Designing a minibinder for the ribosomal protein uS8mz

The starting design is a helical minibinder of 92 residues that lays several helices and a proline-rich loop against its target, the small ribosomal subunit protein uS8mz of Arabidopsis thaliana. Every structure and effect described here is computed, and none comes from a binding experiment.

Target sequence: MGRRILNDALRTIVNAEKRGKASVELKPVSTVMSSFLKIMKEKGYIKNFQVHDPHRVGRITVDLQGRVNDCKALTYRQDVKANEIGQYTERTLPTRQWGYIVITTPDGILDHEEAIKRNVGGQVLGFFH

Starting binder: GDELFRRGIREFVRMSKEERAEERKRYPPLPPPPHEFERFKRFVRSLKSREEKRRIVREFYEYMKGLSDKPRVRKHWEEFERRLKRLMREVQ

This is the structural model for those sequences.
């Protein structure tokens, strides 16, 4: 359930980026969605995001800047051990220079670089580039 | 992290013009966000040879300039070009 909601939200972002829109509204909100967007913001792929009415269904406004080529969540289970993250990243990301895998780990939701640094594996949530 | 990034750049530099053109069709890149450009700068600064620094920066510039007519690349081209030309002056 949460994976399809996340994937739909990420697909909405990609469509908005292709149309050159300055912002997009996502709903319903989840903690996983916010964590994914936080990583995208930290890496400079989105400008900002803001969560509205978090105690109800909630909405997220995402400020775009045309830097997201694609972002996607997996709707199936994909586990990766800490020592396998590098190989998984190489075969999954289409660009050789940039892009991130997002992983749910015991240490929280991390990008693949942080997961490697902490030597933790987990379940792949998705990617962006 | 940095090892995957370094390997990606090394592979890019080793590619022929034809291989880069094919890669570009399959994976049309956008100019890197500032955070990723800082990683590229650190990589360039870590190289031993001034000639290698010049070559990699020049190759990256030419690759991205070849994409500068695309609407989504053009949106960020001026910022990227400014940053990259500053780095080019540094490594001359």
């Amino acid at each position: 359930m949460g994976r399809r909601i996340l994937n739909d939200a990420l697909r909405t972002i990609v469509n908005a980026e292709k149309r050159g829109k300055a912002s997009v509204e996502l709903k319903p909100v989840s903690t996983v969605m916010s964590s994914f967007l936080k990583i995208m913001k930290e890496k400079g792929y989105i400008k900002n995001f803001q969560v509205h009415d978090p105690h109800r269904v909630g909405r997220i406004t995402v400020d775009l800047q045309g830097r997201v080529n694609d972002c996607k969540a997996l709707t199936y289970r994909q586990d990766v051990k800490a020592n396998e993250i590098g190989q998984y990243t190489e075969r999954t990301l289409p660009t050789r220079q940039w892009g991130y895998i997002v992983i749910t780990t015991p240490d929280g939701i991390l990008d693949h670089e942080e997961a490697i640094k902490r030597n933790v594996g987990g379940q792949v949530l998705g990617f962006f580039h | 992290g940095d090892e995957l990034f370094r390997r990606g750049i090394r592979e890019f530099v080793r590619m022929s013009k034809e291989e880069r053109a094919e890669e570009r069709k399959r994976y049309p890149p956008l100019p890197p966000p500032p955070h990723e450009f800082e990683r590229f700068k650190r990589f360039v600064r870590s190289l031993k040879s001034r000639e290698e620094k010049r070559r990699i920066v020049r190759e990256f510039y030419e690759y991205m300039k070849g994409l500068s007519d695309k609407p989504r690349v053009r949106k960020h081209w001026e910022e990227f070009e400014r940053r990259l030309k500053r780095l080019m002056r540094e490594v001359q």

The binder's first helix lies along the target's Thr89, Glu90 and Arg96 to Trp98. Its loop, around Leu30 to Pro33, crosses the target's Arg67. Helix 3 reaches the target's Tyr100 and Glu113, and helix 5 meets target residues 65 to 68. Each step changes the binder and is compared with the parent, the best design so far.

Step 1. If we make I9V/E23Q/Y27S/E36S, do we lose predicted affinity?

Result: Yes, it falls sharply, and the variant cannot be placed reliably. In the parent, Ile9 rests on target Gln97, Tyr27 covers target Pro94 and Thr95, and Glu36 hydrogen bonds to target Tyr100, while Glu23 only grazes the surface. Shortening three contacting side chains may remove too much, though no single change can be blamed.

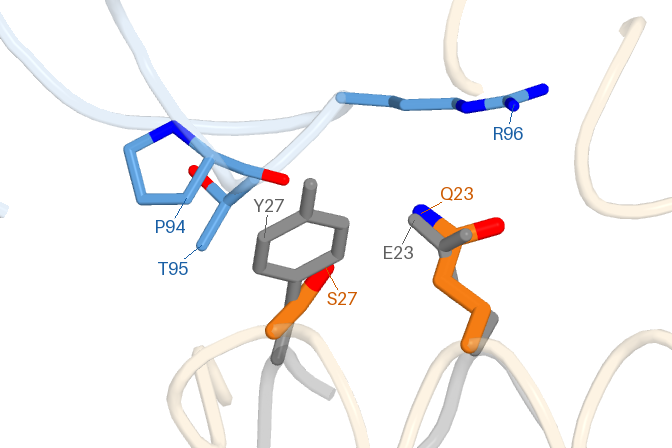
Y27S and E23Q, laid onto the parent's pose near target Pro94, Thr95 and Arg96, with old side chains gray, new ones orange and target residues blue. In every panel, a dashed line is a polar contact in that particular model; the text follows the consensus of the predictions, so the two can differ.

Step 2. What is the expected affinity change for R7K/P31S?

Result: A decrease, with no dependable pose. Arg7 in helix 1 forms a salt bridge with target Glu90, and lysine keeps the charge but has less reach. Pro31 only brushes target Arg67, yet serine may loosen the loop.

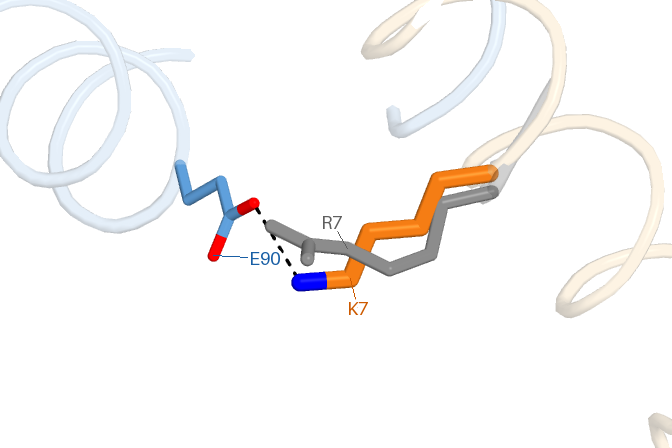
R7K beside target Glu90.

Step 3. Is E11K predicted to bind less or more avidly than the parent?

Result: Far more avidly, and it becomes the parent. Glu11 in helix 1 pairs with target Arg96, whereas Lys11 lies against target Thr95. The backbone of binder Pro28 gains a hydrogen bond to target Asn69, while Ile9 leaves target Gln97 and Arg39 loses its bond to target Tyr100. These contacts do not readily explain so large a gain, but they show that a modelled salt bridge can be dispensable.

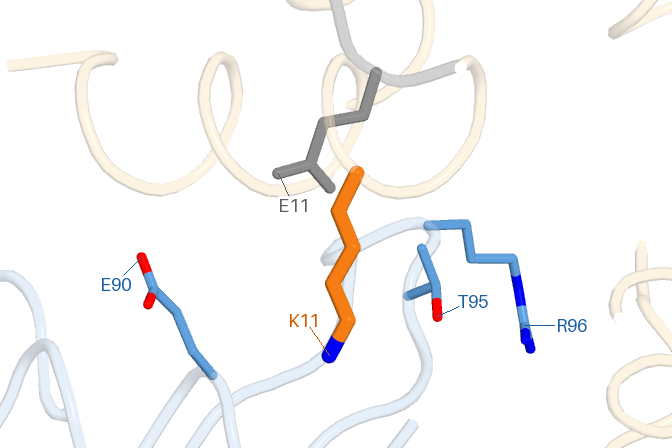
E11K with target Glu90, Thr95 and Arg96.

Step 4. Does Y27E cost us predicted affinity?

Result: Yes, it falls. Tyr27, in the loop, rests on target Pro94, while glutamate hydrogen bonds to target Asn69 instead. Binder Pro28, Pro31 and Pro32 lose their backbone bonds to target Asn69 and Arg67, and Lys11 comes close to the like charge of target Arg96. The ring may help seat the whole loop.

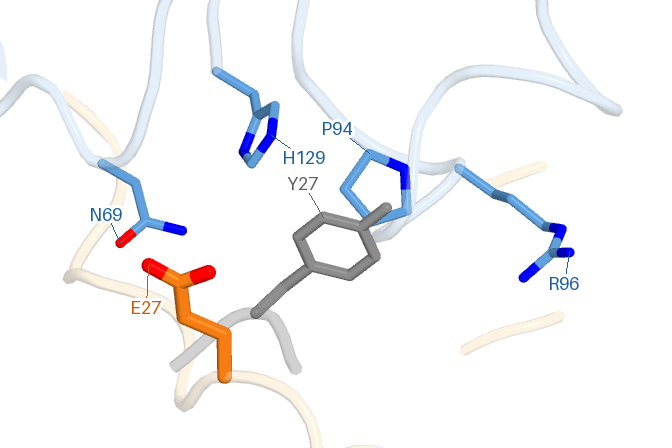
Y27E among target Asn69, Pro94, Arg96 and His129.

Step 5. What affinity change do we expect from F5L/P33Y?

Result: A large decrease, leaving the binding mode uncertain. Phe5 in helix 1 lies against target Gln97 and Trp98, and Pro33 nestles against target Gly44, Tyr45 and Arg67. Leucine gives up an aromatic face, and tyrosine may be too bulky for the proline's place.

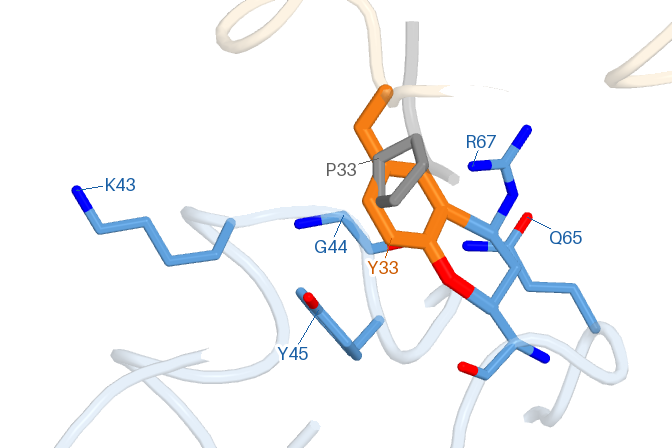
P33Y with target Lys43, Gly44, Tyr45, Gln65 and Arg67.

Step 6. Should R7L/L30A bind less or more avidly than the parent in the model?

Result: Less avidly. Leu7 cannot form the salt bridge with target Glu90 and finds no lasting partner. Leu30 covers target Arg67, Val68 and Asn69, a patch that alanine hardly reaches. Either loss could matter.

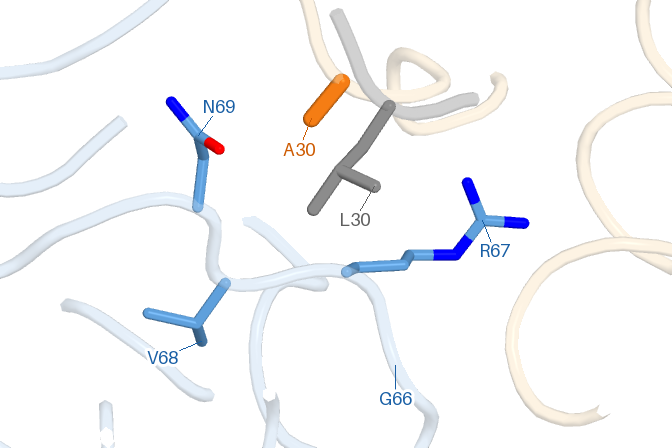
L30A beside target Gly66, Arg67, Val68 and Asn69.

Step 7. If we make P31E/H35Y, does computed affinity drop?

Result: Yes, steeply, and no trustworthy pose emerges. The parent's Pro31 backbone bonds to target Arg67, and His35 in helix 3 touches target Lys43 and bonds to target Tyr100. A floppier loop or the larger ring could be responsible.

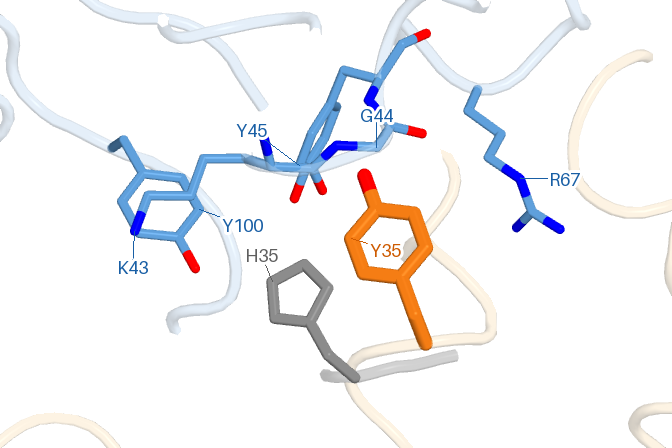
H35Y, laid onto the parent's pose near target Lys43, Gly44, Tyr45, Arg67 and Tyr100.

Step 8. What is the expected affinity change for R7Q/M15L?

Result: A decrease. Neutral Gln7 lets go of target Glu90, and Leu15 loses the contact that the longer, flexible Met15 makes with target Thr95. New links from binder Glu23 to target Arg96 and from Arg39 to target Tyr100 apparently do not compensate.

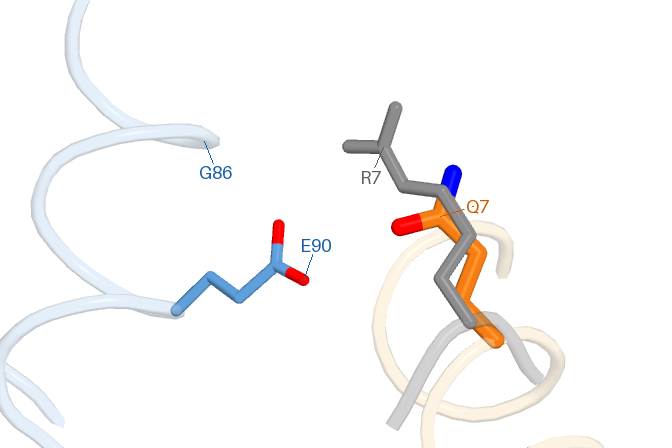
R7Q near target Gly86 and Glu90.

Step 9. Is P31W predicted to bind less or more avidly than the parent?

Result: Far less avidly, with its position on the target unresolved. Pro31 meets target Arg67 through a backbone hydrogen bond, which tryptophan could in principle also make. Since this change comes alone, we can infer that proline matters, probably by holding the loop in shape.

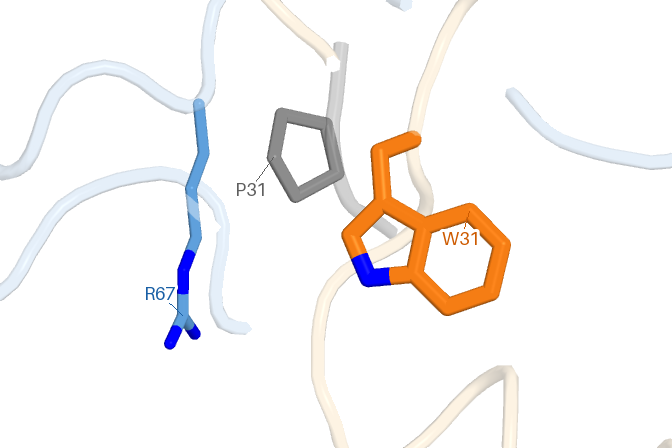
P31W beside target Arg67.

Step 10. Do we lose predicted affinity by making E59V/R86K?

Result: No, we gain it, and both changes pass into the new parent. Neither position, in helices 4 and 5, keeps contact with the target before or after. Binder Leu4 gains packing on target Thr89, and Arg39 bonds to target Tyr100 again. Any benefit seems indirect, and we cannot say which change supplies it.

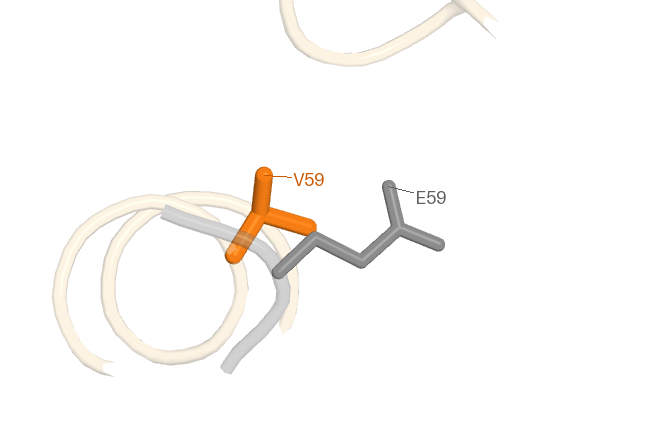
E59V, with no target residue close enough to draw.

Step 11. What happens to expected affinity with K11R/R39T?

Result: It decreases. Arg11 lies against target Thr95 just as lysine does. Thr39 in helix 3, short and neutral, loses arginine's salt bridge with target Glu113 and hydrogen bond to target Tyr100. That is the likelier cause, and binder Glu36 newly engaging target Tyr45 does not offset it.

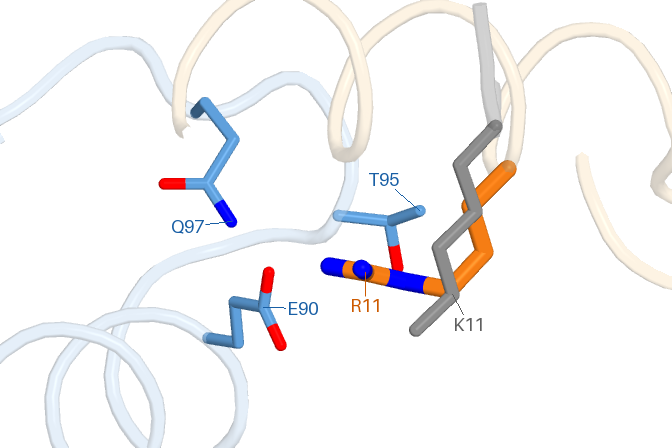
K11R with target Glu90, Thr95 and Gln97.

Step 12. Does the model have L30G binding less or more avidly than the parent?

Result: Less avidly. Without a side chain, position 30 no longer covers target Arg67 and Asn69. Binder Tyr27 also slips off target His129, although His35 gains a hold on target Lys43. Leucine probably both fills this patch and steadies the loop.

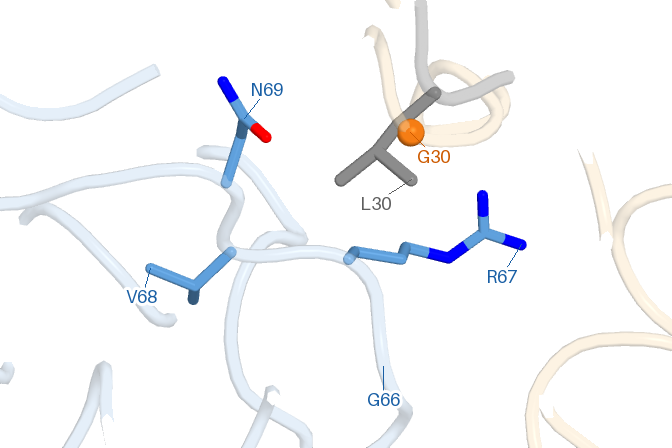
L30G beside target Gly66, Arg67, Val68 and Asn69.

Step 13. If we make M15V/H76F, do we lose predicted affinity?

Result: Yes, a great deal, and the docking becomes unreliable. His76 in helix 5 hydrogen bonds to target Arg67 and the backbone of target Gln65, which phenylalanine cannot do. Valine may also be too short to replace Met15 on target Thr95.

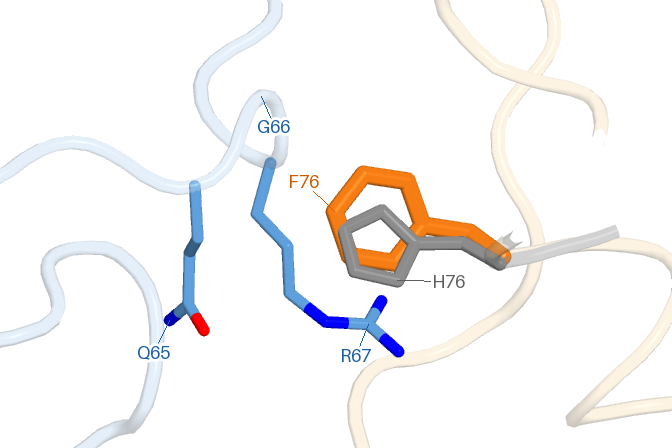
H76F near target Gln65, Gly66 and Arg67.

Step 14. What is the expected affinity change for R24L/R72F?

Result: A decrease. Position 24 in helix 2 stays clear of the target either way. Arg72 in helix 5 forms a salt bridge with target Glu17 and touches target Gly20, whereas phenylalanine merely leans on target Glu17 and Gly66. This polar edge seems to suit a charged hydrogen bond donor better.

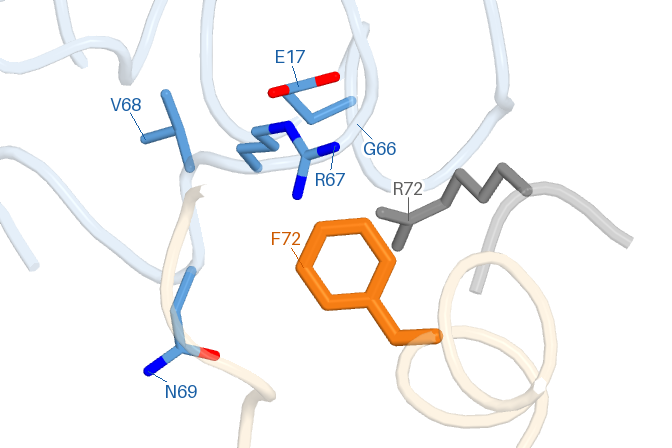
R72F, with the old binder laid onto the new pose, near target Glu17 and Gly66 to Asn69.

Step 15. Is L30F/P31E predicted to bind less or more avidly than the parent?

Result: Far less avidly. Phe30 keeps target Asn69 and reaches target Trp98 and His129, and Glu31 forms a salt bridge with target Arg67. But position 30 leaves that arginine, as do binder Pro33 and the backbone bond from Pro32. The loop's original fit appears to be worth more than the new contacts.

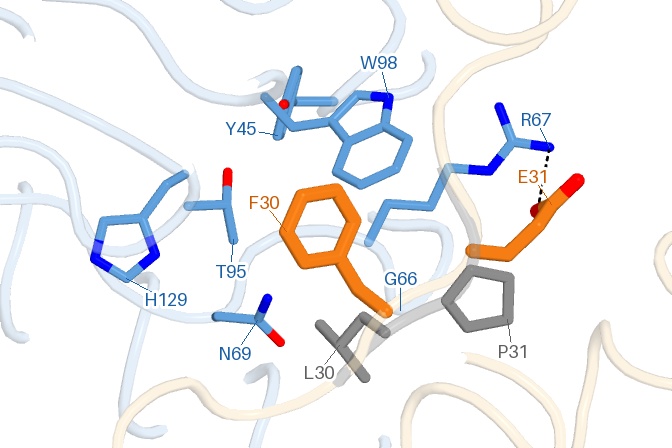
L30F and P31E among target residues including Arg67, Asn69, Trp98 and His129.

Step 16. Does R7S/G8P/F12T/P31I cost us computed affinity?

Result: Yes, heavily, and no convincing pose remains. The changes remove Arg7's partnership with target Glu90, Phe12's ring from target Thr95 and Arg96, and the loop's Pro31. Replacing Gly8, which skims target residues 95 to 97, with proline may also kink helix 1. We cannot separate these effects.

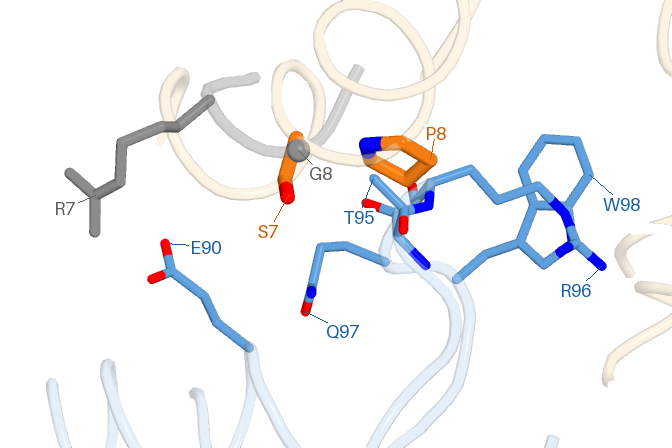
G8P and R7S, laid onto the parent's pose near target Glu90 and Thr95 to Trp98.

Step 17. What affinity change do we expect from Y27F/R55E/W77F/R83E?

Result: An increase, and all four changes are kept. Tyr27 rests on target Pro94 and His129, while Phe27 only brushes target Asn69, Arg96 and His129. The other three positions, in helices 4 and 5, have no lasting target contact, and Arg39 loses its bond to target Tyr100. The contacts do not explain the gain. Swapping two arginines for glutamates might suit this arginine-rich site, but that is conjecture.

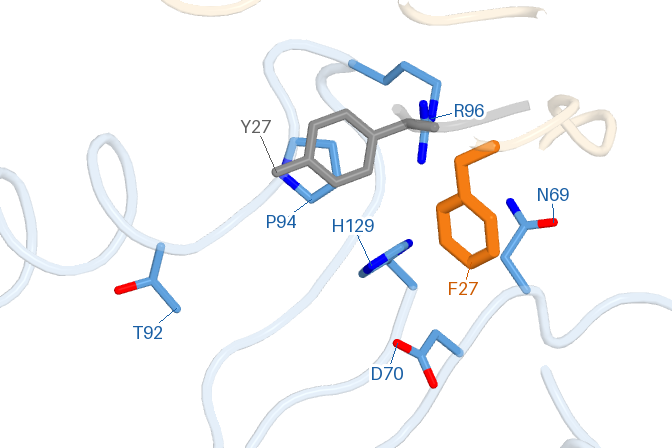
Y27F among target Asn69, Asp70, Thr92, Pro94, Arg96 and His129.

This variant, E11K/Y27F/R55E/E59V/W77F/R83E/R86K relative to the start, is the best overall. It is predicted to bind far better than the starting design, with a confidently modelled interface.

Final binder: GDELFRRGIRKFVRMSKEERAEERKRFPPLPPPPHEFERFKRFVRSLKSREEKREIVRVFYEYMKGLSDKPRVRKHFEEFERELKKLMREVQ

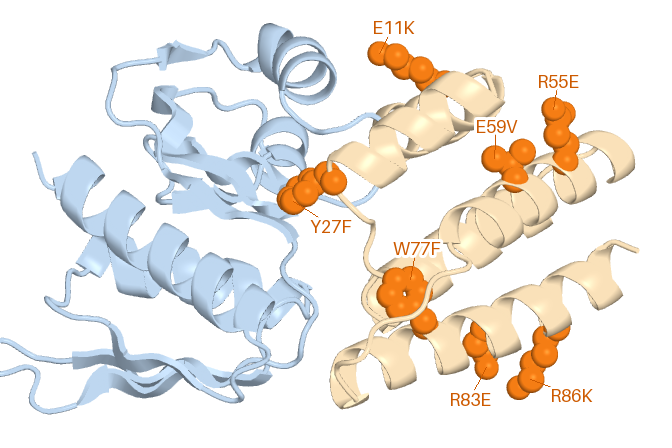
The final complex, with the target pale blue, the binder pale orange and side chains that differ from the start as orange spheres.

What does this target want? The predictions favor a firm loop across target Arg67, with a medium hydrophobic side chain at binder position 30 and prolines at 31 to 33. They favor lysine over glutamate at 11, and a ring over glutamate at 27. Evidence from combined changes also supports keeping Arg7 for target Glu90, Arg39 for target Glu113, and the hydrogen bonding of Glu36 to target Tyr100 and of Arg72 and His76 around target Gln65. Nonpolar Leu4, Ile9, Phe12, Met15 and Phe60 complete the modelled interface along target Thr89 and Thr95 to Trp98. The predictions argue against replacing Pro31, stripping Leu30, putting greasy rings at the polar anchors, or adding a salt bridge at the expense of the loop's fit.